# Shaping a minibinder for a clostridial antitoxin

The target is a ribbon-helix-helix domain protein from Clostridia, the antitoxin of a toxin-antitoxin system, possibly represented here by a single domain.

Target sequence: MRKKRRRKARGKAMKCSISTYYKILDAELYNYDDGYMQLNVDIDTKNIDLEEYVSMQKKSIADMCNVPEENVIPISRLEYETYTDE

Starting minibinder, 64 residues: MARKLATYKAVSSKGEKIIFFLYQNEDGTFFGERIDENGPPRPFPFPYSPDEIKMLKALFAKPQ

Co-folded model of the target and the binder:
């Protein structure tokens, strides 16, 4: 399934916005307490594997926060809003 | 001009807020900023690996 489908058939000028949410454990950024992060991305394509996207962003956020990848836990919007609306 | 690709909103359990922005220059290179709640924007060097850079370029390729 590596074949490029139709690079010209996509909707013109269409942008796609993706929001994902993460709980982060033991990062210095949060003074080693639990922290929460919302990642908003505007992408130029609608052909995205959400599972691969989240997996890559989890690794990127772990590198950004200097924690092991398992310390970055994808969470729901509801959980994020529960812990950050204070 | 550089374009903004991503916004990272970080909130601690104590409600401390930090925002990171990821930008891409016209030549395709990336740079970042960090904005603490009461401070000016500061450079933030995102520590991306080559694989992560490759994926970022694929996500943010121009439509043409």
């Amino acid at each position: 399934m590596r074949k490029k489908r139709r690079r010209k058939a996509r909707g013109k000028a269409m942008k796609c916005s993706i929001s994902t949410y993460y709980k982060i454990l033991d990062a210095e950024l949060y003074n080693y307490d639990d922290g929460y992060m919302q990642l908003n991305v505007d992408i130029d394509t609608k052909n995205i594997d959400l599972e691969e996207y989240v997996s890559m962003q989890k690794k990127s956020i772990a590198d950004m926060c200097n924690v092991p990848e398992e310390n970055v836990i994808p969470i729901s919007r509801l959980e994020y809003e529960t812990y950050t609306d204070e | 001009m550089a374009r903004k690709l991503a916004t990272y909103k970080a909130v601690s359990s104590k409600g401390e807020k930090i925002i990171f922005f990821l930008y891409q220059n016209e030549d395709g290179t990336f740079f970042g900023e960090r904005i603490d709640e009461n401070g000016p924007p500061r450079p933030f060097p995102f520590p991306y690996s080559p694989d992560e850079i490759k994926m970022l370029k694929a996500l943010f390729a121009k439509p043409q």

At the site, the binder's first strand pairs with a target strand through backbone hydrogen bonds. Beside this seam, the binder's second strand, loops and helix cover a largely hydrophobic surface that includes target Leu29, Ile43, Tyr53, Met56 and Met64.

All structures and binding outcomes here are computational estimates, and none has been measured. Each round alters the baseline, the best binder so far, and its substitutions carry forward only if the prediction improves.

## Round 1: Phe46Trp

Is this binder improved by Phe46Trp?

Result: It appears not; predicted binding worsens. Both rings rest against target Met64 from a binder loop, so the contacts do not explain the decline. The bulkier tryptophan may fit the loop less comfortably.

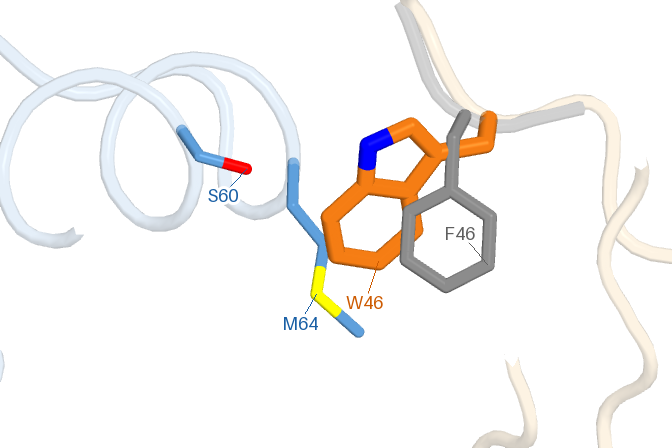
Phe46Trp beside target Ser60 and Met64, with the old side chain gray, the new one orange and target residues blue. Dashes in these pictures mark polar contacts in a single prediction; the text follows the consensus of the predictions, so the two can differ.

## Round 2: Ala6Phe and Thr7Tyr

If Ala6Phe and Thr7Tyr were adopted, would they be worth keeping?

Result: No, predicted binding declines sharply. In the baseline's first strand, Ala6 grazes target Leu39, Asn40 and Val41, while Thr7 pairs its backbone with target Asn40. The variant cannot be placed reliably on the target. Two large rings may obstruct strand pairing, though neither can be blamed individually.

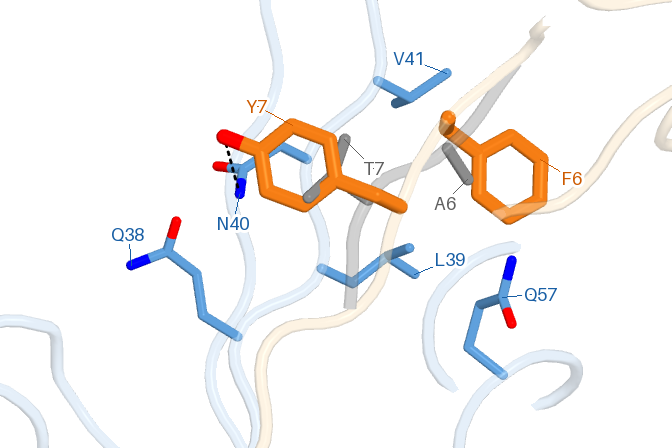
Ala6Phe and Thr7Tyr with target Gln38, Leu39, Asn40, Val41 and Gln57.

## Round 3: Thr7Ile and Tyr48Thr

Would you rate Thr7Ile with Tyr48Thr as positive, negative or null for affinity?

Result: Negative, by prediction. Binder Ile7 preserves the backbone bond to target Asn40. In the binder's loop, however, Thr48 gives up tyrosine's contact with target Ser60, and Phe46 leaves target Met64. Looser loop packing is a plausible cause, but the substitutions are not tested separately.

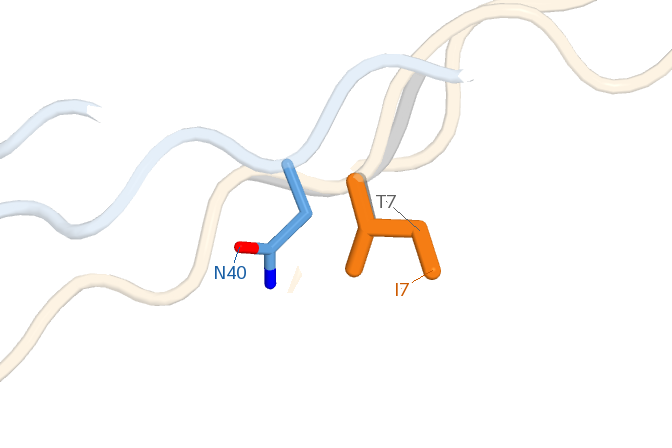
Thr7Ile beside target Asn40.

## Round 4: Tyr48Phe and Ala61Pro

Is this binder improved by Tyr48Phe and Ala61Pro?

Result: It appears so; predicted binding improves, and both join the baseline. Binder Phe48 only brushes target Ser60, where tyrosine sits snugly, and Pro61 loses alanine's faint touch on target Asp44. Binder Lys9 also stops packing against target Gln38. These losses do not explain the gain. Proline may stiffen its loop, or position 48 may prefer a ring without a hydroxyl.

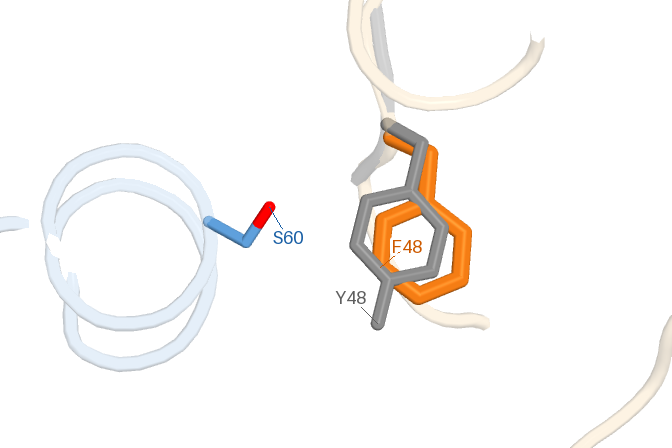
Tyr48Phe beside target Ser60.

## Round 5: Arg34Ala and Phe48Val

Would Arg34Ala and Phe48Val be worth keeping for binding purposes?

Result: No, modelled binding falls steeply. Position 34, in the binder's third strand, loses its light contact with target Leu29, and binder position 48 shifts from target Ser60 to Asp63. Some contacts form elsewhere, but binder Ala10, Ser13 and Lys14 lose their respective interactions with target Tyr30, Asp34 and Asp33. Either substitution could be loosening the hold on that target loop.

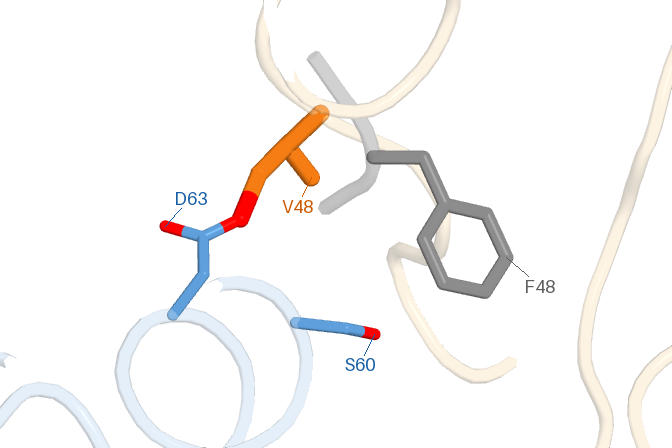
Phe48Val with target Ser60 and Asp63.

## Round 6: Leu59Ile

Is Leu59Ile positive, negative or null for affinity?

Result: Null, most likely; the prediction hardly moves, so leucine stays. From the binder's helix, both isomers lie against target Tyr53, and isoleucine also reaches target Ile43. This hydrophobic patch seems to accept either shape.

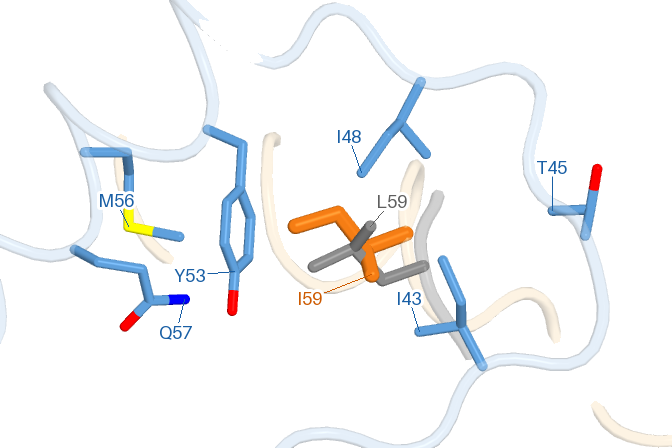
Leu59Ile among target residues including Ile43, Ile48, Tyr53 and Met56.

## Round 7: Arg3Tyr and Arg34Met

Do Arg3Tyr and Arg34Met improve this binder?

Result: It appears not; computed binding is far worse. Binder Arg3 and Arg34 skim target Asp44 and Leu29 respectively, and neither replacement holds a steady contact. New packing elsewhere does not rescue the design. Losing such faint contacts explains little, although both rounds that replace Arg34 fare badly, hinting at a role within the binder.

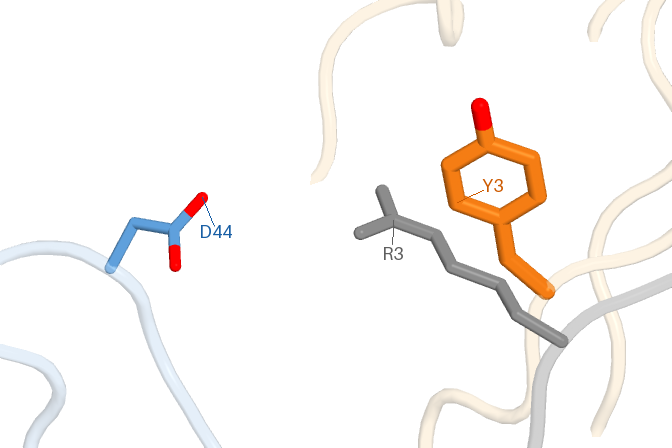
Arg3Tyr beside target Asp44.

## Round 8: Leu5Val

If Leu5Val were adopted, would it be worth keeping?

Result: Yes, predicted binding improves, and Val5 enters the baseline. Either residue pairs its backbone with target Asp42. Elsewhere, binder Lys9 settles against target Gln38, and binder Phe48 against target Ser60. Valine's beta-branched side chain favors an extended backbone, so it may steady the pairing strand.

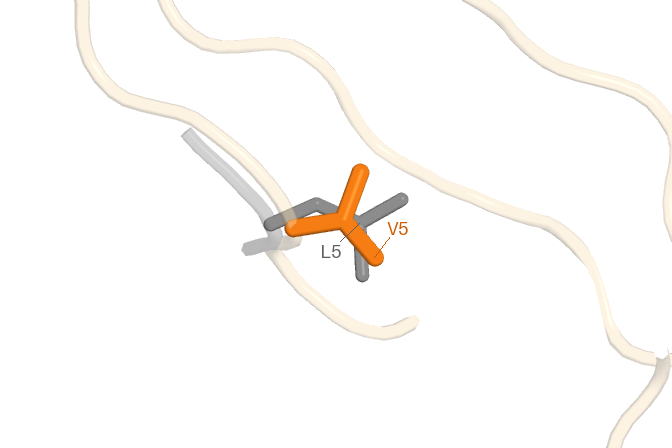
Leu5Val, with no target residue near enough to be drawn.

## Round 9: Arg3Leu

How does Arg3Leu rate for affinity: positive, negative or null?

Result: Null, by prediction, and arginine stays. Leucine forfeits the first strand's salt bridge to target Asp44, and binder Pro47 slips off target Asp63. That salt bridge therefore seems dispensable, perhaps because water competes for the charges.

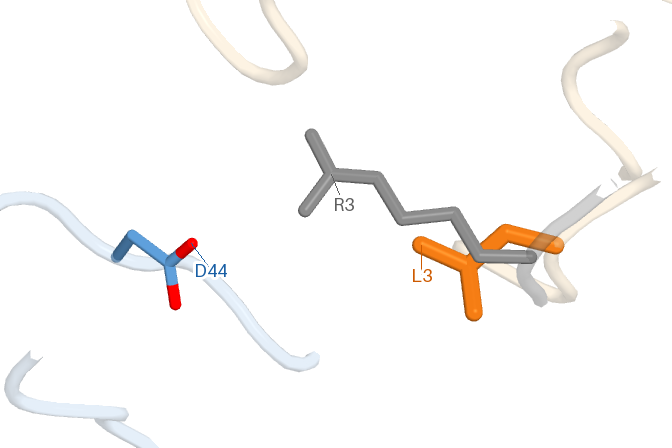
Arg3Leu beside target Asp44.

## Round 10: Phe44Met

Is this binder improved by Phe44Met?

Result: It appears not; predicted binding worsens greatly. In the binder's loop, Phe44 presses against target Met64, which the replacement only grazes. Both side chains are hydrophobic, so the ring's rigidity and shape may be what matters.

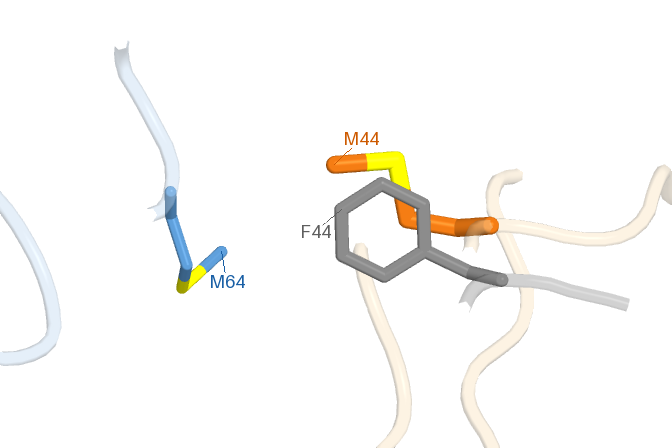
Phe44Met beside target Met64.

## Round 11: Tyr8Leu

Would Tyr8Leu be worth keeping for binding purposes?

Result: No, modelled binding drops sharply. Like tyrosine, leucine reaches from the first strand to target Met37, Leu39 and Met64. Other contacts shift, with binder Phe48 leaving target Ser60. Position 8 keeps its partners, but a smaller side chain probably fills the space between them less completely.

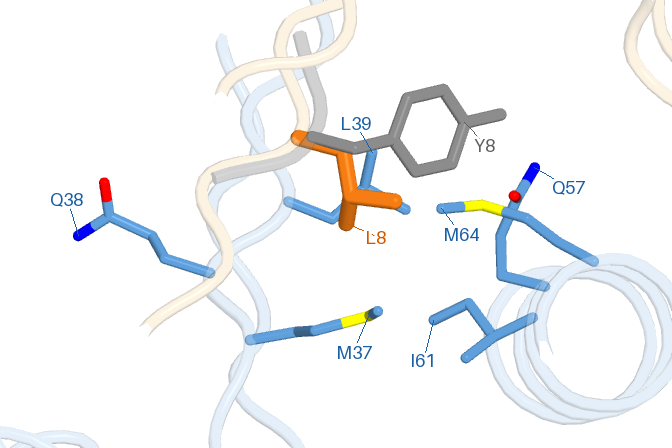
Tyr8Leu among target residues including Met37, Leu39, Ile61 and Met64.

## Round 12: Ala10Arg

Would you rate Ala10Arg as positive, negative or null for affinity?

Result: Negative, according to the prediction. This first-strand position trades contact with target Tyr30 for target Met37. Binder Ser13 gains a hydrogen bond to target Asp33, but binder Ile18 loses target Leu29. A long, charged side chain may be hard to accommodate beside this target loop.

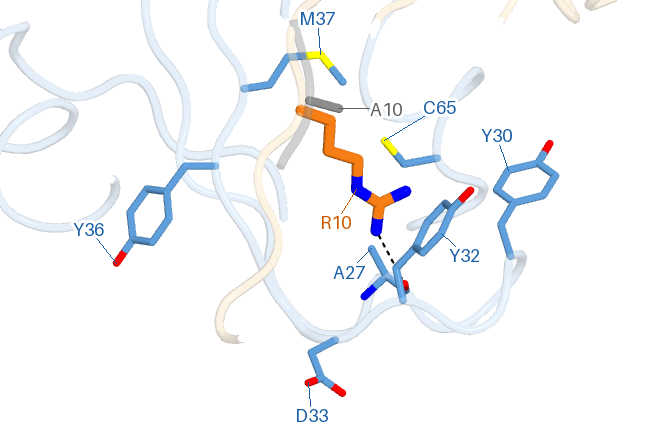
Ala10Arg among target residues including Tyr30, Asp33, Tyr36 and Met37.

## Round 13: Phe20Ile and Leu59Met

Is this binder improved by Phe20Ile and Leu59Met?

Result: It appears not; computed binding weakens. In the binder's second strand, Ile20 retains target Met64 and adds Leu29. In its helix, Met59 retains target Tyr53 and adds Ile43. Binder Phe48 meanwhile loses target Ser60. Touching more residues need not mean fitting better, and the contacts single out neither substitution.

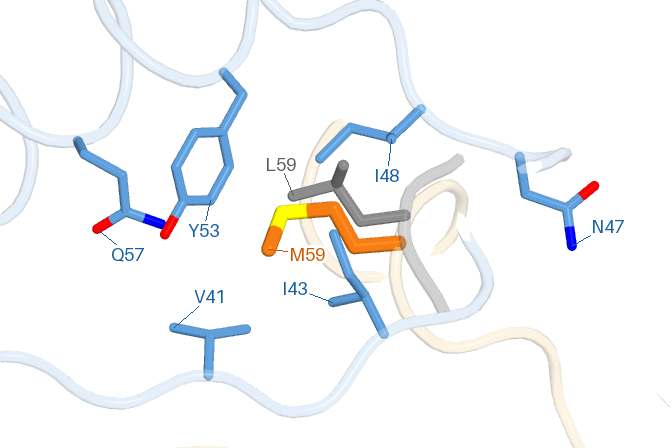
Leu59Met among target residues including Val41, Ile43, Ile48 and Tyr53.

## Round 14: Phe44Leu

If Phe44Leu were adopted, would it be worth keeping?

Result: No, predicted binding declines steeply. Leucine fails to maintain the ring's contact with target Met64, and binder Phe48 comes off target Ser60. With methionine also faring badly here, an aromatic ring may be needed to organize this binder loop.

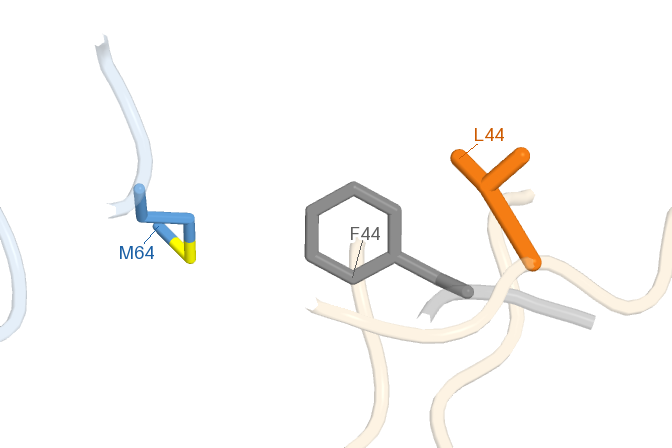
Phe44Leu beside target Met64.

## Round 15: Phe20Tyr and Phe60Tyr

Are Phe20Tyr and Phe60Tyr together positive, negative or null for affinity?

Result: Strongly negative, by prediction. Binder Tyr20 still meets target Met64, while binder position 60 moves from target Val41 and Ile43 to Asp42 and Ile43. Gains elsewhere, including a salt bridge from binder Lys17 to target Glu86, do not compensate. Burying a hydroxyl without a partner is costly, and either tyrosine might pay that price.

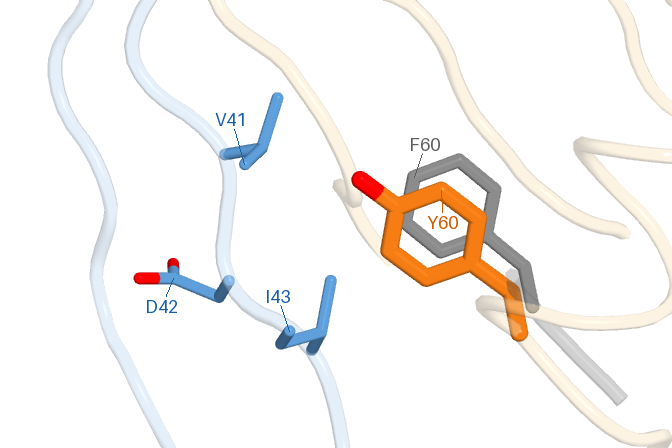
Phe60Tyr with target Val41, Asp42 and Ile43.

## Round 16: Ala10Ser

Is this binder improved by Ala10Ser?

Result: It appears so; predicted binding strengthens, and Ser10 joins the baseline. Serine preserves alanine's packing against target Tyr30, adds a hydrogen bond to it and reaches target Met37, although binder Lys9 eases off target Gln38. Set beside arginine's result, this suggests a tight space that rewards a small polar group.

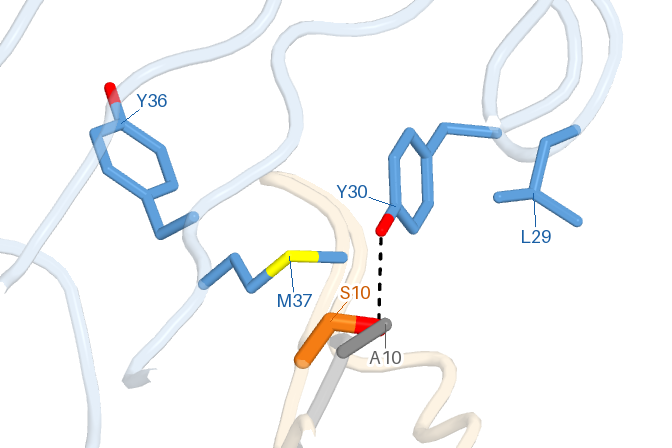
Ala10Ser with target Leu29, Tyr30, Tyr36 and Met37.

## Round 17: Val11Tyr and Met55Tyr

Would Val11Tyr and Met55Tyr be worth keeping for binding purposes?

Result: Yes, modelled binding improves, and both enter the baseline. Binder Tyr11 keeps valine's backbone bond to target Tyr36 and its packing against target Thr84. In the binder's helix, Met55 rests on target Met56, whereas Tyr55 spans target Glu52, Tyr53 and Met56. That broader coverage may help, but the credit belongs to the pair. Binder Phe44 loses target Met64 here, suggesting that its value extends beyond that contact.

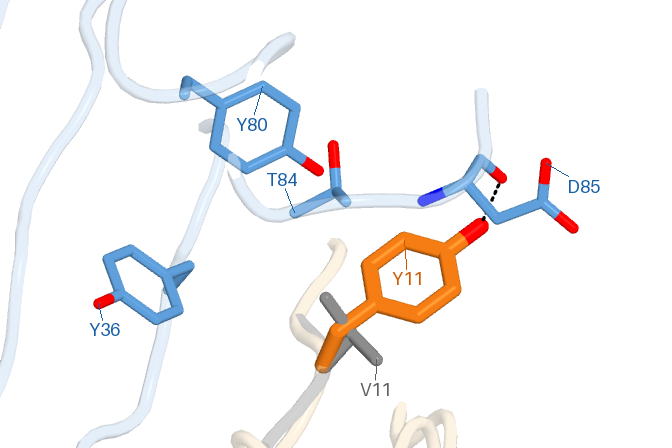
Val11Tyr with target Tyr36, Tyr80, Thr84 and Asp85.

## Round 18: Ser10Ala and Tyr55Phe

Would you rate Ser10Ala with Tyr55Phe as positive, negative or null for affinity?

Result: Negative, with a large predicted loss, so the baseline stands. Binder Ala10 still touches target Tyr30 but loses the hydrogen bond and the contact with target Met37. Binder Phe55 keeps target Tyr53 and Met56 while exchanging target Glu52 for Gln57. Binder Ser12 and Phe20 also lose target Tyr30 and Met37 respectively. Round 16 suggests that removing serine contributes, while the share of Tyr55Phe remains unknown.

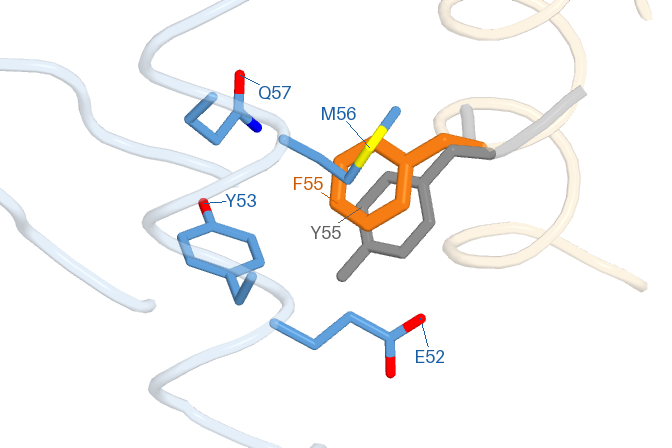
Tyr55Phe with target Glu52, Tyr53, Met56 and Gln57.

## The resulting design

The best design comes from round 17 and carries Leu5Val, Ala10Ser, Val11Tyr, Met55Tyr, Tyr48Phe and Ala61Pro. It is predicted to bind far better than the starting binder, with a confidently modelled interface.

Final sequence: MARKVATYKSYSSKGEKIIFFLYQNEDGTFFGERIDENGPPRPFPFPFSPDEIKYLKALFPKPQ

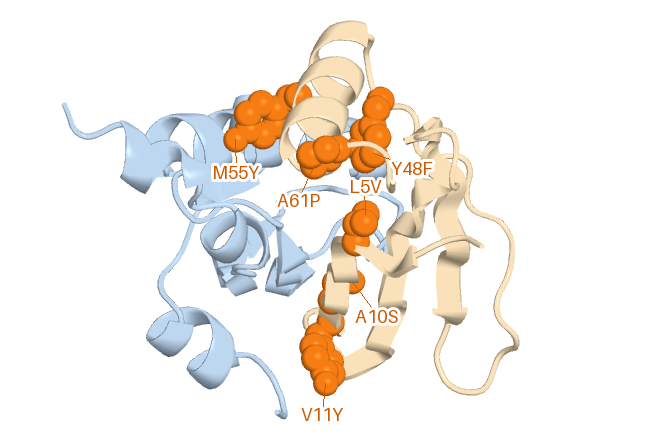
The final complex, with the target pale blue, the binder pale orange and side chains that differ from the start as orange spheres.

## What does this target want from a binder?

The predictions favor a binder whose positions 5, 7, 9, 11 and 13 pair their backbones with target Asp42, Asn40, Gln38, Tyr36 and Asp34. Along this stretch they prefer valine at 5, a large tyrosine at 8 against target Met37, Leu39 and Met64, and a small serine at 10 that hydrogen-bonds to target Tyr30.

Around target Met64, the favored binder has phenylalanines at 20, 46 and 48, with another at 44 that may support the loop. Binder Tyr55, adopted together with Tyr11, covers the target helix, while binder Leu59 and Phe60 meet the hydrophobic patch of target Val41, Ile43 and Tyr53. Isoleucine serves about equally well at 59, and the salt bridge from binder Arg3 appears optional.

The predictions disfavor leucine at binder position 8, arginine at 10, methionine or leucine at 44, and tryptophan at 46. Paired substitutions warn, less specifically, against large rings at 6 and 7, tyrosines at 20 and 60, small side chains at 48, and replacing binder Arg34. Overall, they favor an undisturbed strand pairing flanked by well-fitted aromatic rings, with buried hydroxyls placed where they have a partner.